Interviewer: The target is a nuclease from Micrococcales, possibly just one domain of it.

Target sequence: MSNPSRTDVLPIQEVVAKASPSAWLDGLVLSSRPAELTVVLLDGGVRTLTTGAGAPVGEPVAVHPVAELVAVGGVWFSARAEVAVEA

Starting nanobody, numbered sequentially along the chain: QVQLQESGGGLVQPGGSLRLSCTASESNVRFLLMGWYRQISGKERELVARIMLATGATDYSDSVKGRFTITRDNTKNTVYLQMNSLKRGDTAVYYCNAYYLLGDEVHEIWGQGTQVTVSS

A model of the two together, with the target as the first chain:
């Protein structure tokens, strides 16, 4: 069965996110490019995420760093935080 | 251009209260996220409280939970930090921080800082 929106999120990610609902962090989109979102979170962190999710700049989002998800408009997408590389 | 104006700092005794306010100088941009950081002398700047202006969602550092409350007035582009039950350890310079949308870009801006001193 092929469903484009569902091939992005694995069942294990859903299990982890549902088991740890307090790990969701609210934030907003700082920039959006193909396969890349940069977000600022309420906790003060800025994250660059590799994700198929798209959202307008300034859009409210939530990030689950343990399950590696981003929620846009209540829809979950796989989202991997980039490891910081010393410039 | 865009500036943040802080007010409400000062000297207060332990157990007292202060209310900080931060007002954006421009109304032609859309502010998205506002809050306060503080810098205790000799330490790194730390988050105190933040609020998402569209949703009202908030976050607080553990050291201020239950004592500080951040609120918003979107009609004035202003946020307030109500600081109750102040302790000597709250002595710091408090900086307003904001993210705003101009065109299709988000920009970050900092206030000049306001001193809060808890002493007797």
């Amino acid at each position: 069965m092929s469903n484009p929106s569902r091939t992005d999120v694995l069942p294990i990610q859903e299990v982890v996110a549902k088991a740890s609902p307090s790990a969701w962090l609210d934030g907003l989109v700082l920039s959006s490019r193909p396969a890349e979102l940069t977000v600022v979170l309420l906790d003060g962190g800025v994250r660059t995420l590799t994700t198929g999710a798209g959202a307008p700049v300034g859009e409210p989002v939530a990030v689950h760093p343990v399950a590696e998800l981003v929620a846009v408009g209540g829809v979950w997408f796989s989202a991997r935080a980039e490891v910081a590389v010393e410039a | 251009q865009v500036q943040l104006q802080e007010s409400g700092g000062g000297l207060v005794q332990p157990g007292g209260s202060l209310r900080l306010s931060c007002t954006a100088s421009e109304s032609n941009v859309r502010f998205l996220l506002m809050g306060w950081y503080r810098q205790i002398s000799g330490k790194e700047r730390e988050l105190v409280a933040r609020i998402m202006l569209a949703t009202g969602a908030t976050d607080y550092s553990d050291s201020v939970k239950g004592r500080f409350t951040i609120t918003r007035d979107n009609t004035k582009n202003t946020v307030y930090l109500q600081m109750n039950s102040l302790k000597r350890g709250d002595t710091a310079v408090y900086y307003c921080n904001a993210y705003y949308l101009l065109g299709d870009e988000v920009h970050e801006i900092w206030g000049q800082g306001t001193q809060v001193t808890v002493s007797s």

Designer: Every structure and binding change here is a computed prediction, unconfirmed by measurement.

Interviewer: The first design swaps binder residues R50V, D59S and L101A. R50 hydrogen-bonds to the target's L41 backbone and contacts its L42, D59 meets target L42 and D43, and L101 grazes target V57. Is it predicted to bind worse?

Designer: Yes, worse, so the start remains the parent. V50 and S59 still touch target L42, and S59 bonds to its backbone, but A101 loses steady contact. Shortening all three probably gives up too much, including the L41 bond.

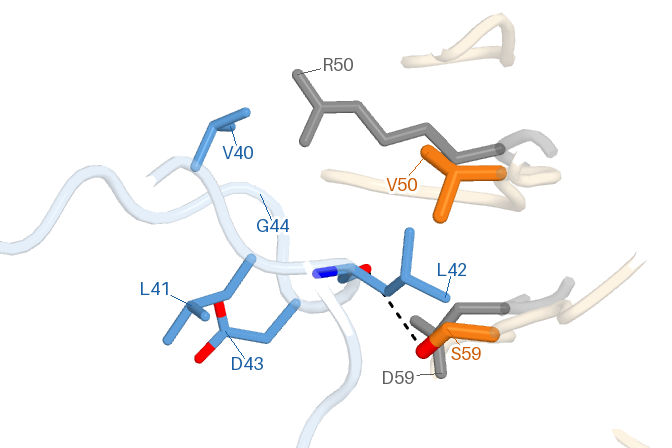
R50V and D59S near target L41, L42 and D43, with old side chains gray, new ones orange and target residues blue. The close-ups each come from a single predicted structure, whose polar contacts are dashed; the discussion ignores those that don't recur across predictions.

Interviewer: Y99, in CDR3, lies against target L30 and V40. Estimate whether Y99R improves, impairs or maintains binding.

Designer: It likely impairs it greatly, and no reliable pose emerges. Presumably a charged arginine cannot replace an aromatic ring on that hydrophobic patch.

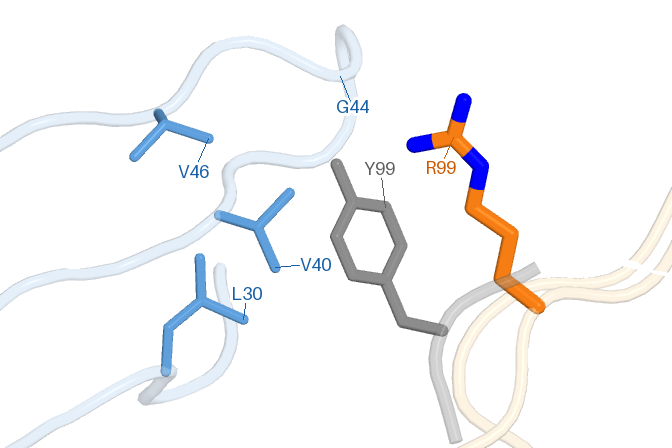
Y99R beside target L30 and V40.

Interviewer: Take Y99W at that patch, with L101V at the fringe by target V57. Is this a stronger or weaker predicted binder than the parent?

Designer: Weaker. W99 keeps both contacts, but V101 has no lasting one, and target L28 trades binder L33 for M52. The larger ring may shift the fit, though the shorter valine could also be responsible.

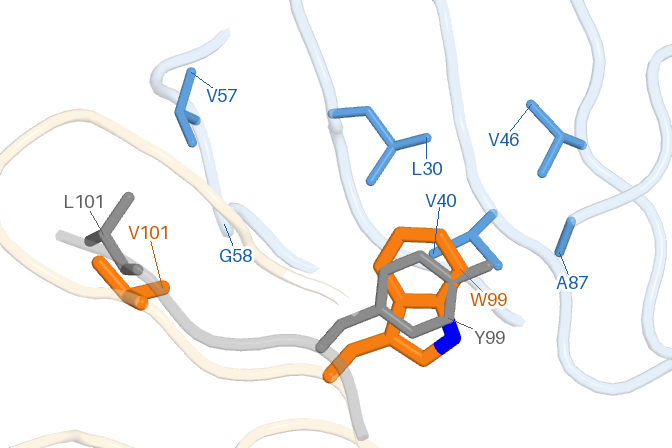
Y99W and L101V near target L30, V40 and V57.

Interviewer: Binder V106 rests on target L30 and V57. Does V106L, paired with Y99R, strengthen modelled binding?

Designer: No, it gets far weaker, with no trustworthy pose. Y99R does that alone, so we learn only that leucine fails to rescue it.

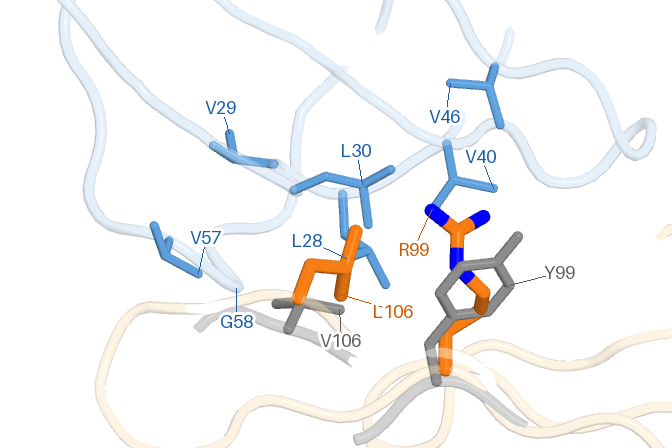
V106L and Y99R laid onto the parent's pose, near target L30, V40 and V57.

Interviewer: L33, in CDR1, touches target L28 and V40, while D59 sits against target L42 and D43. If the binder carried L33M and D59M, would predicted binding get stronger?

Designer: Yes, and this becomes the parent. M33 adds target L42, and M59 keeps the old contacts. Binder R50 gains a bond to the target's L42 backbone, and M52 reaches target L28. Flexible methionine may fill the space better, and removing an acid beside target D43 may ease repulsion, but I can't separate the two effects.

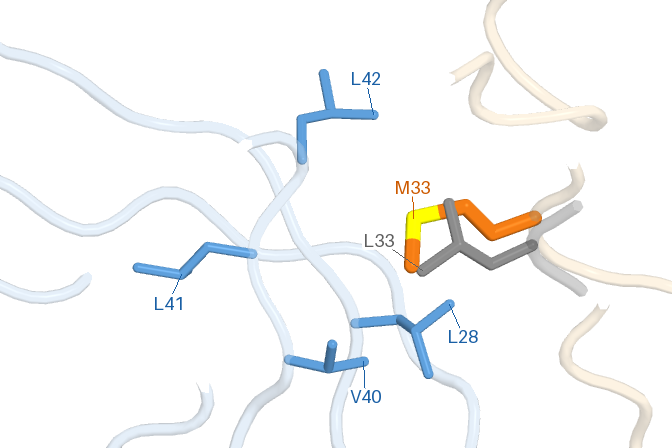
L33M among target L28, V40 and L42.

Interviewer: Binder L32 contacts target L28, T58 brushes target L42, and Y99 covers target L30 and V40. Do L32N, T58D and Y99R make the modelled association less stable?

Designer: Yes, much less, and the pose is uncertain. Y99R is probably enough to explain it, leaving the other swaps unjudged.

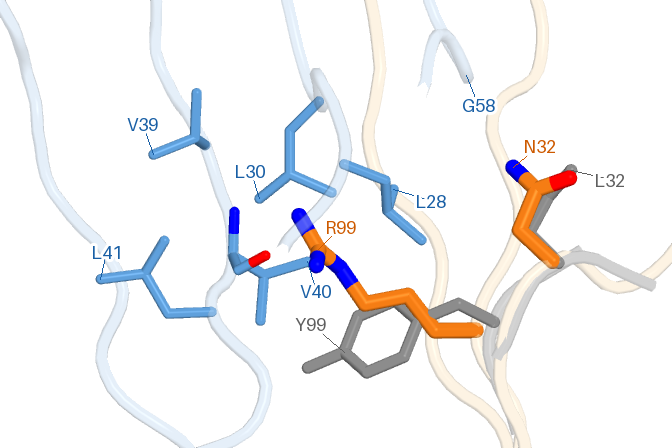
Y99R and L32N laid onto the parent's pose, near target L28, L30 and V40.

Interviewer: Next come R50Y, Y99F and L101Y. R50 bonds to the target backbone at L41 and L42, Y99 has its usual patch, and L101 contacts target V57. Is this predicted to bind worse?

Designer: Yes, far worse, without a dependable pose. Losing arginine's bonds, losing the hydroxyl at 99 or crowding in new rings could each contribute.

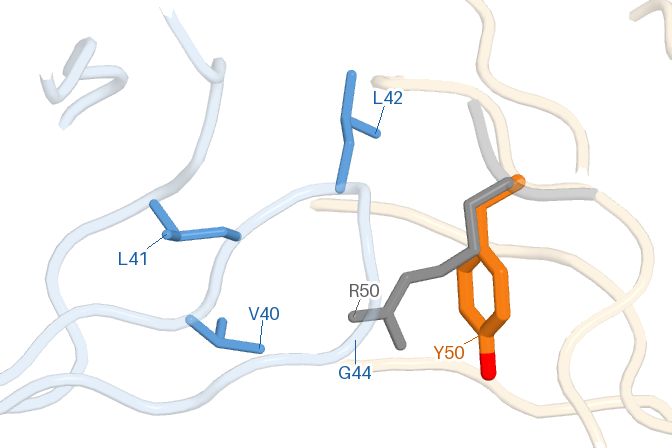
R50Y laid onto the parent's pose, beside target L41 and L42.

Interviewer: M52, in CDR2, touches target G27, L28, L42 and P60. T58 skims target L42, and L101 meets target V57. What is your estimate for M52L, T58L and L101I?

Designer: Binding likely improves, and all three carry forward. L52 keeps only target G27 and L28, the other two contact much as before, and binder T55 picks up target P60. Branched hydrophobic side chains may fit more snugly, but the contacts don't clearly explain the gain.

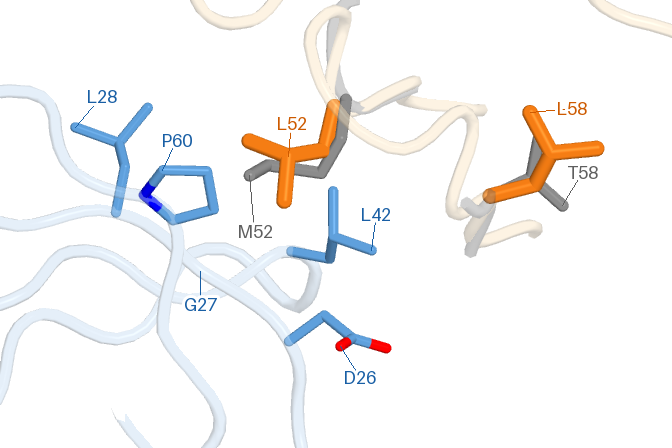
M52L and T58L near target G27, L28, L42 and P60.

Interviewer: In this parent, R50 simply leans on target L42. Is R50N a stronger or weaker predicted binder?

Designer: Stronger, making it the new parent. N50 keeps that contact and hydrogen-bonds to the L42 backbone, although binder M33 loses target V40. A short polar side chain seems well placed to reach this backbone, with less flexibility to give up than arginine.

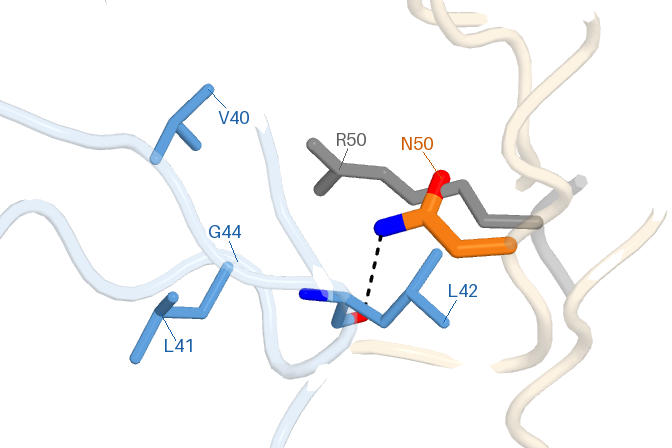
R50N beside target L41 and L42.

Interviewer: Does N50S, replacing that bonded asparagine, strengthen modelled binding?

Designer: No, it stays about the same, and we keep N50. Serine makes the same bond and contact, suggesting either small polar residue serves. Binder M33 regains target V40, while Y99 loses target L30.

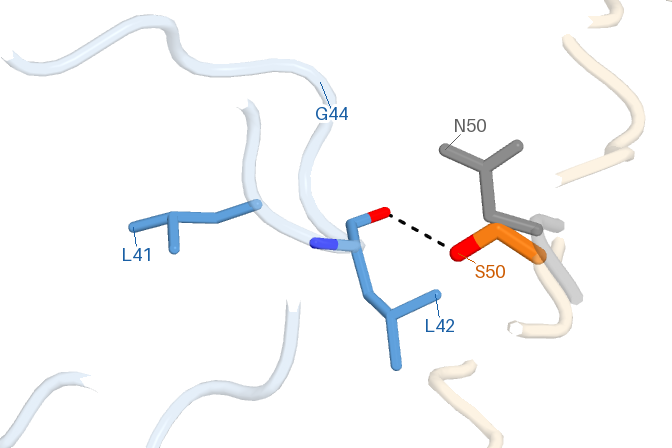
N50S beside target L41 and L42.

Interviewer: Binder L58 only grazes target L42. With L58M, would predicted binding get stronger?

Designer: No, it would hardly change, so the parent stands. Methionine is equally peripheral, which probably explains the tie.

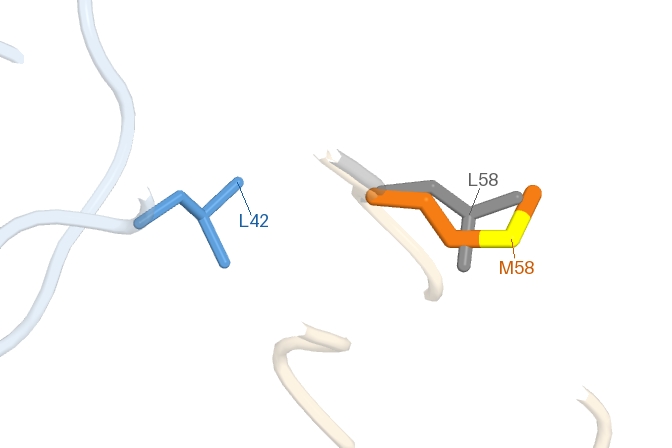
L58M near target L42.

Interviewer: I51 brushes target L42, Y99 contacts target L30 and V40, and V106 touches target L28, L30 and V57. Do I51T, Y99G and V106W make the modelled association less stable?

Designer: Yes, far less. T51 stays marginal, G99 has no steady contact, and binder M33 loses target L28. W106 takes over target L30 and V40 but leaves L28 and V57. Apparently a ring supplied from elsewhere doesn't make up for these losses.

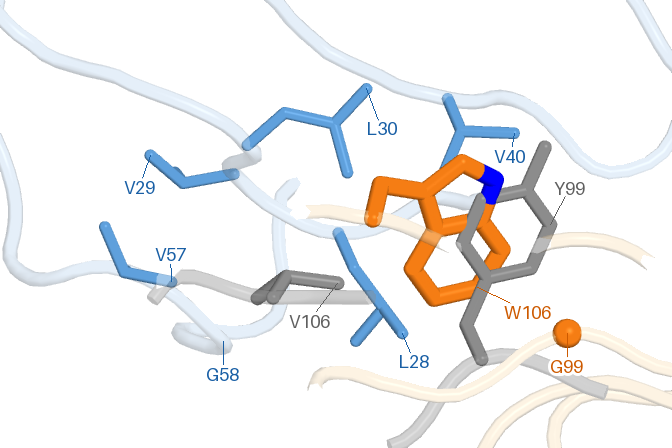
V106W and Y99G near target L28, L30, V40 and V57.

Interviewer: Binder E105 just skims target V57. Is E105M predicted to bind worse?

Designer: No, about equally, and it isn't kept. Methionine also only skims V57, so it probably buries little extra surface.

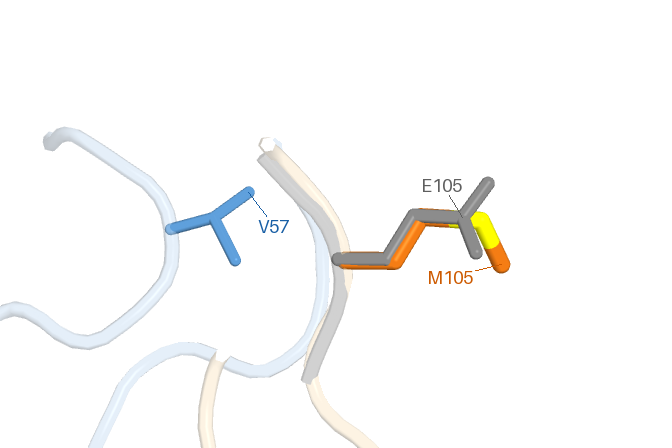
E105M near target V57.

Interviewer: Estimate the effect of I51F, where isoleucine makes glancing contact with target L42.

Designer: It likely maintains binding, and the parent stays. The ring hardly meets L42 either, so its added bulk seems to go unused.

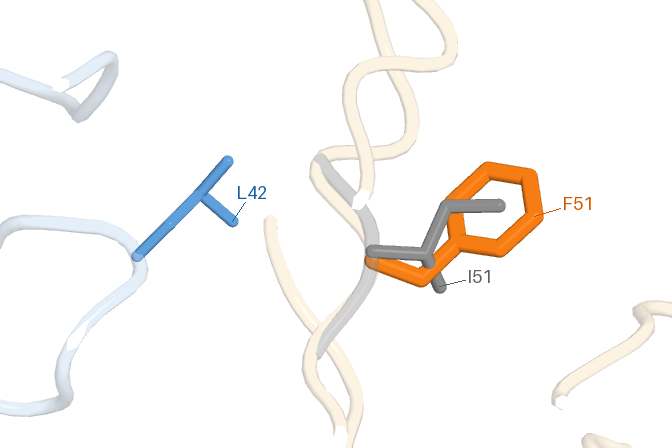
I51F near target L42.

Interviewer: M33 contacts target L28 and L42, N50 bonds to the target's L42 backbone, and A57 touches target D26. With M33V, N50V and A57K, is predicted binding stronger or weaker?

Designer: Far weaker, with no convincing pose. Valine lacks methionine's reach and asparagine's side-chain hydrogen bonding, and lysine may crowd its site despite the nearby acid. No single swap can be blamed.

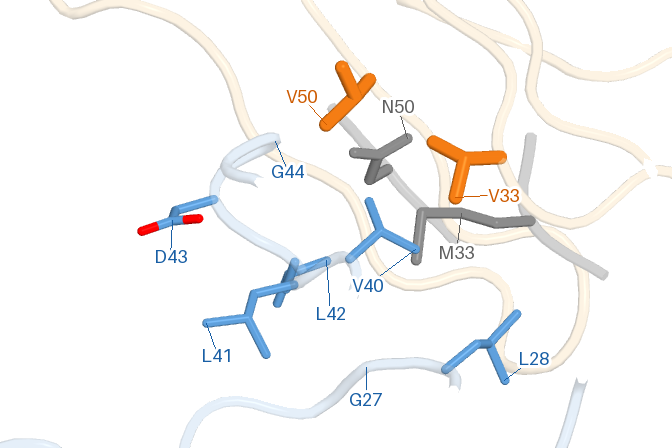
M33V and N50V laid onto the parent's pose, near target L28 and L42.

Interviewer: N50 holds that backbone bond, L52 lies on target G27 and L28, and Y99 on target L30 and V40. Does combining N50Q, L52D and Y99F strengthen modelled binding?

Designer: No, it weakens greatly. Q50 bonds to the target backbone at both L41 and L42, and binder M33 gains target G27. But F99 keeps only target V40, and D52 now touches target L42 and D26. Repulsion between the two aspartates plausibly contributes, and the extra bond doesn't compensate.

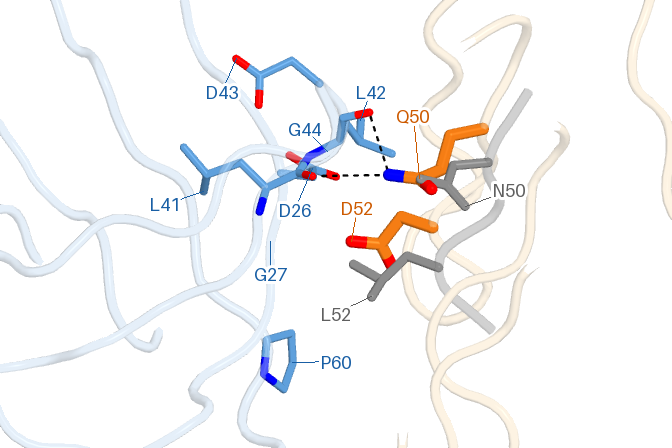
L52D and N50Q near target D26, L41 and L42.

Interviewer: If the binder carried L52R, at the target's G27 and L28, plus L58I at the edge of its L42, would predicted binding get stronger?

Designer: No, it would weaken. R52 touches only target L28, forming no salt bridge with target D26, and I58 stays marginal. Binder T55 loses target P60, though M33 regains target V40. A long, charged side chain may fit poorly here.

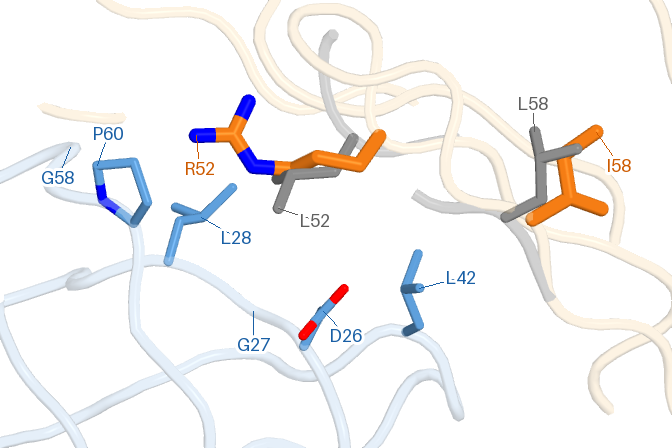
L52R and L58I near target D26, L28, L42 and P60.

Interviewer: At those same two sites take L52F and L58V, with Y99Q over target L30 and V40. Does the modelled association become less stable?

Designer: Yes, much less. F52 spreads across target D26 to L28 and V40 to L42, while V58 remains peripheral. Q99 only brushes target V40, G44 and V46. Binder M33 loses target L28, and V106 loses target V57. Losing the tyrosine probably matters, though phenylalanine may also displace its neighbours.

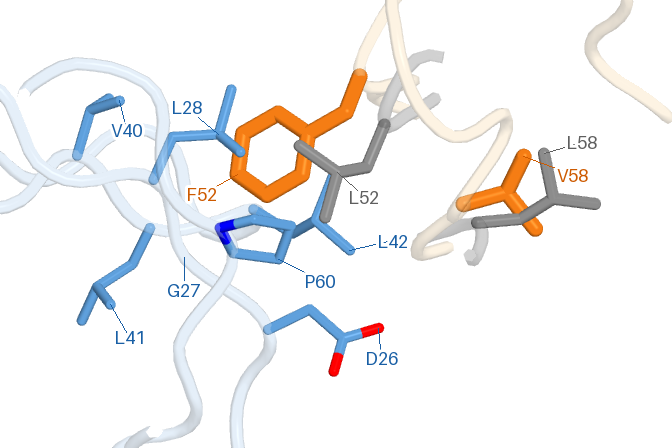
L52F and L58V near target G27, L28, V40 and L42.

Interviewer: And L52H alone, replacing the leucine on target G27 and L28? Is it predicted to bind worse?

Designer: No, about equally, so leucine stays. H52 leaves target L28 but touches D26, G27 and P60, bonding to the G27 backbone. Binder T55 bonds to target D26, and L32 gains target G58. The new interactions seem to offset the lost hydrophobic contact.

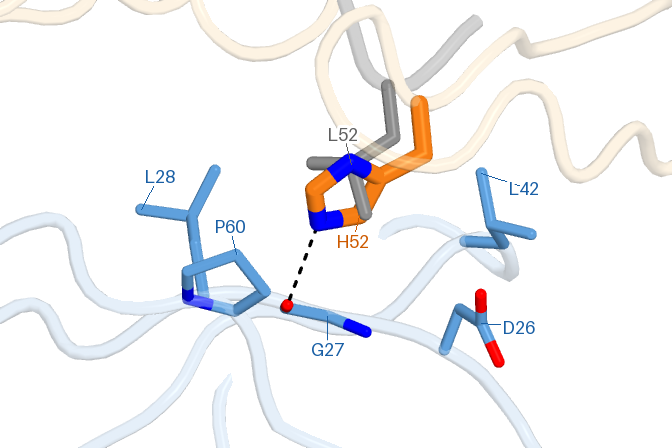
L52H near target D26, G27 and P60.

Interviewer: Which design is best overall?

Designer: The one carrying L33M, R50N, M52L, T58L, D59M and L101I. It is predicted to bind far better than the start, with a confidently modelled interface.

Final sequence: QVQLQESGGGLVQPGGSLRLSCTASESNVRFLMMGWYRQISGKERELVANILLATGALMYSDSVKGRFTITRDNTKNTVYLQMNSLKRGDTAVYYCNAYYILGDEVHEIWGQGTQVTVSS

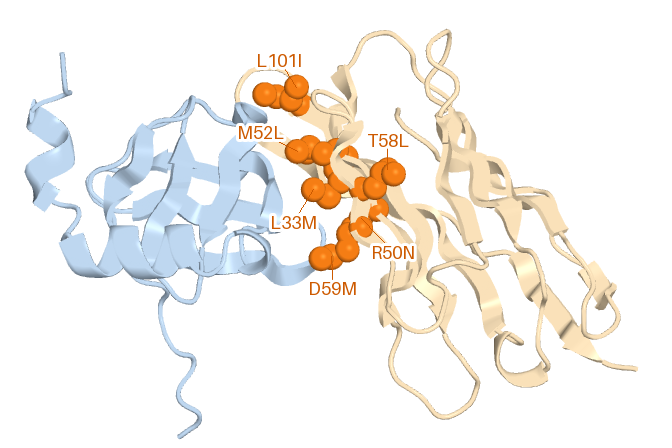
The final complex, with the target pale blue, the binder pale orange and the changed side chains as orange spheres.

Interviewer: What does this target want from a binder?

Designer: The predictions favor hydrophobic cover for its L28, L30, V40, L42 and V57, supplied by binder L32, M33, Y99, I101 and V106. Tyrosine looks best at 99: every design replacing it fares worse, though only arginine is tested alone.

At binder position 50, they favor a small polar residue, asparagine or serine, bonding to the target's L42 backbone. At 52, leucine or histidine suits the surface around target G27. Binder L47 and M59 meet target D43, while T55 and A57 contact target P60 and D26. Single swaps at the marginal binder positions 51, 58 and 105 change little.

They argue against arginine at 99 and, less firmly because those swaps come in groups, against a charge at 52 or an acid facing target D26 or D43.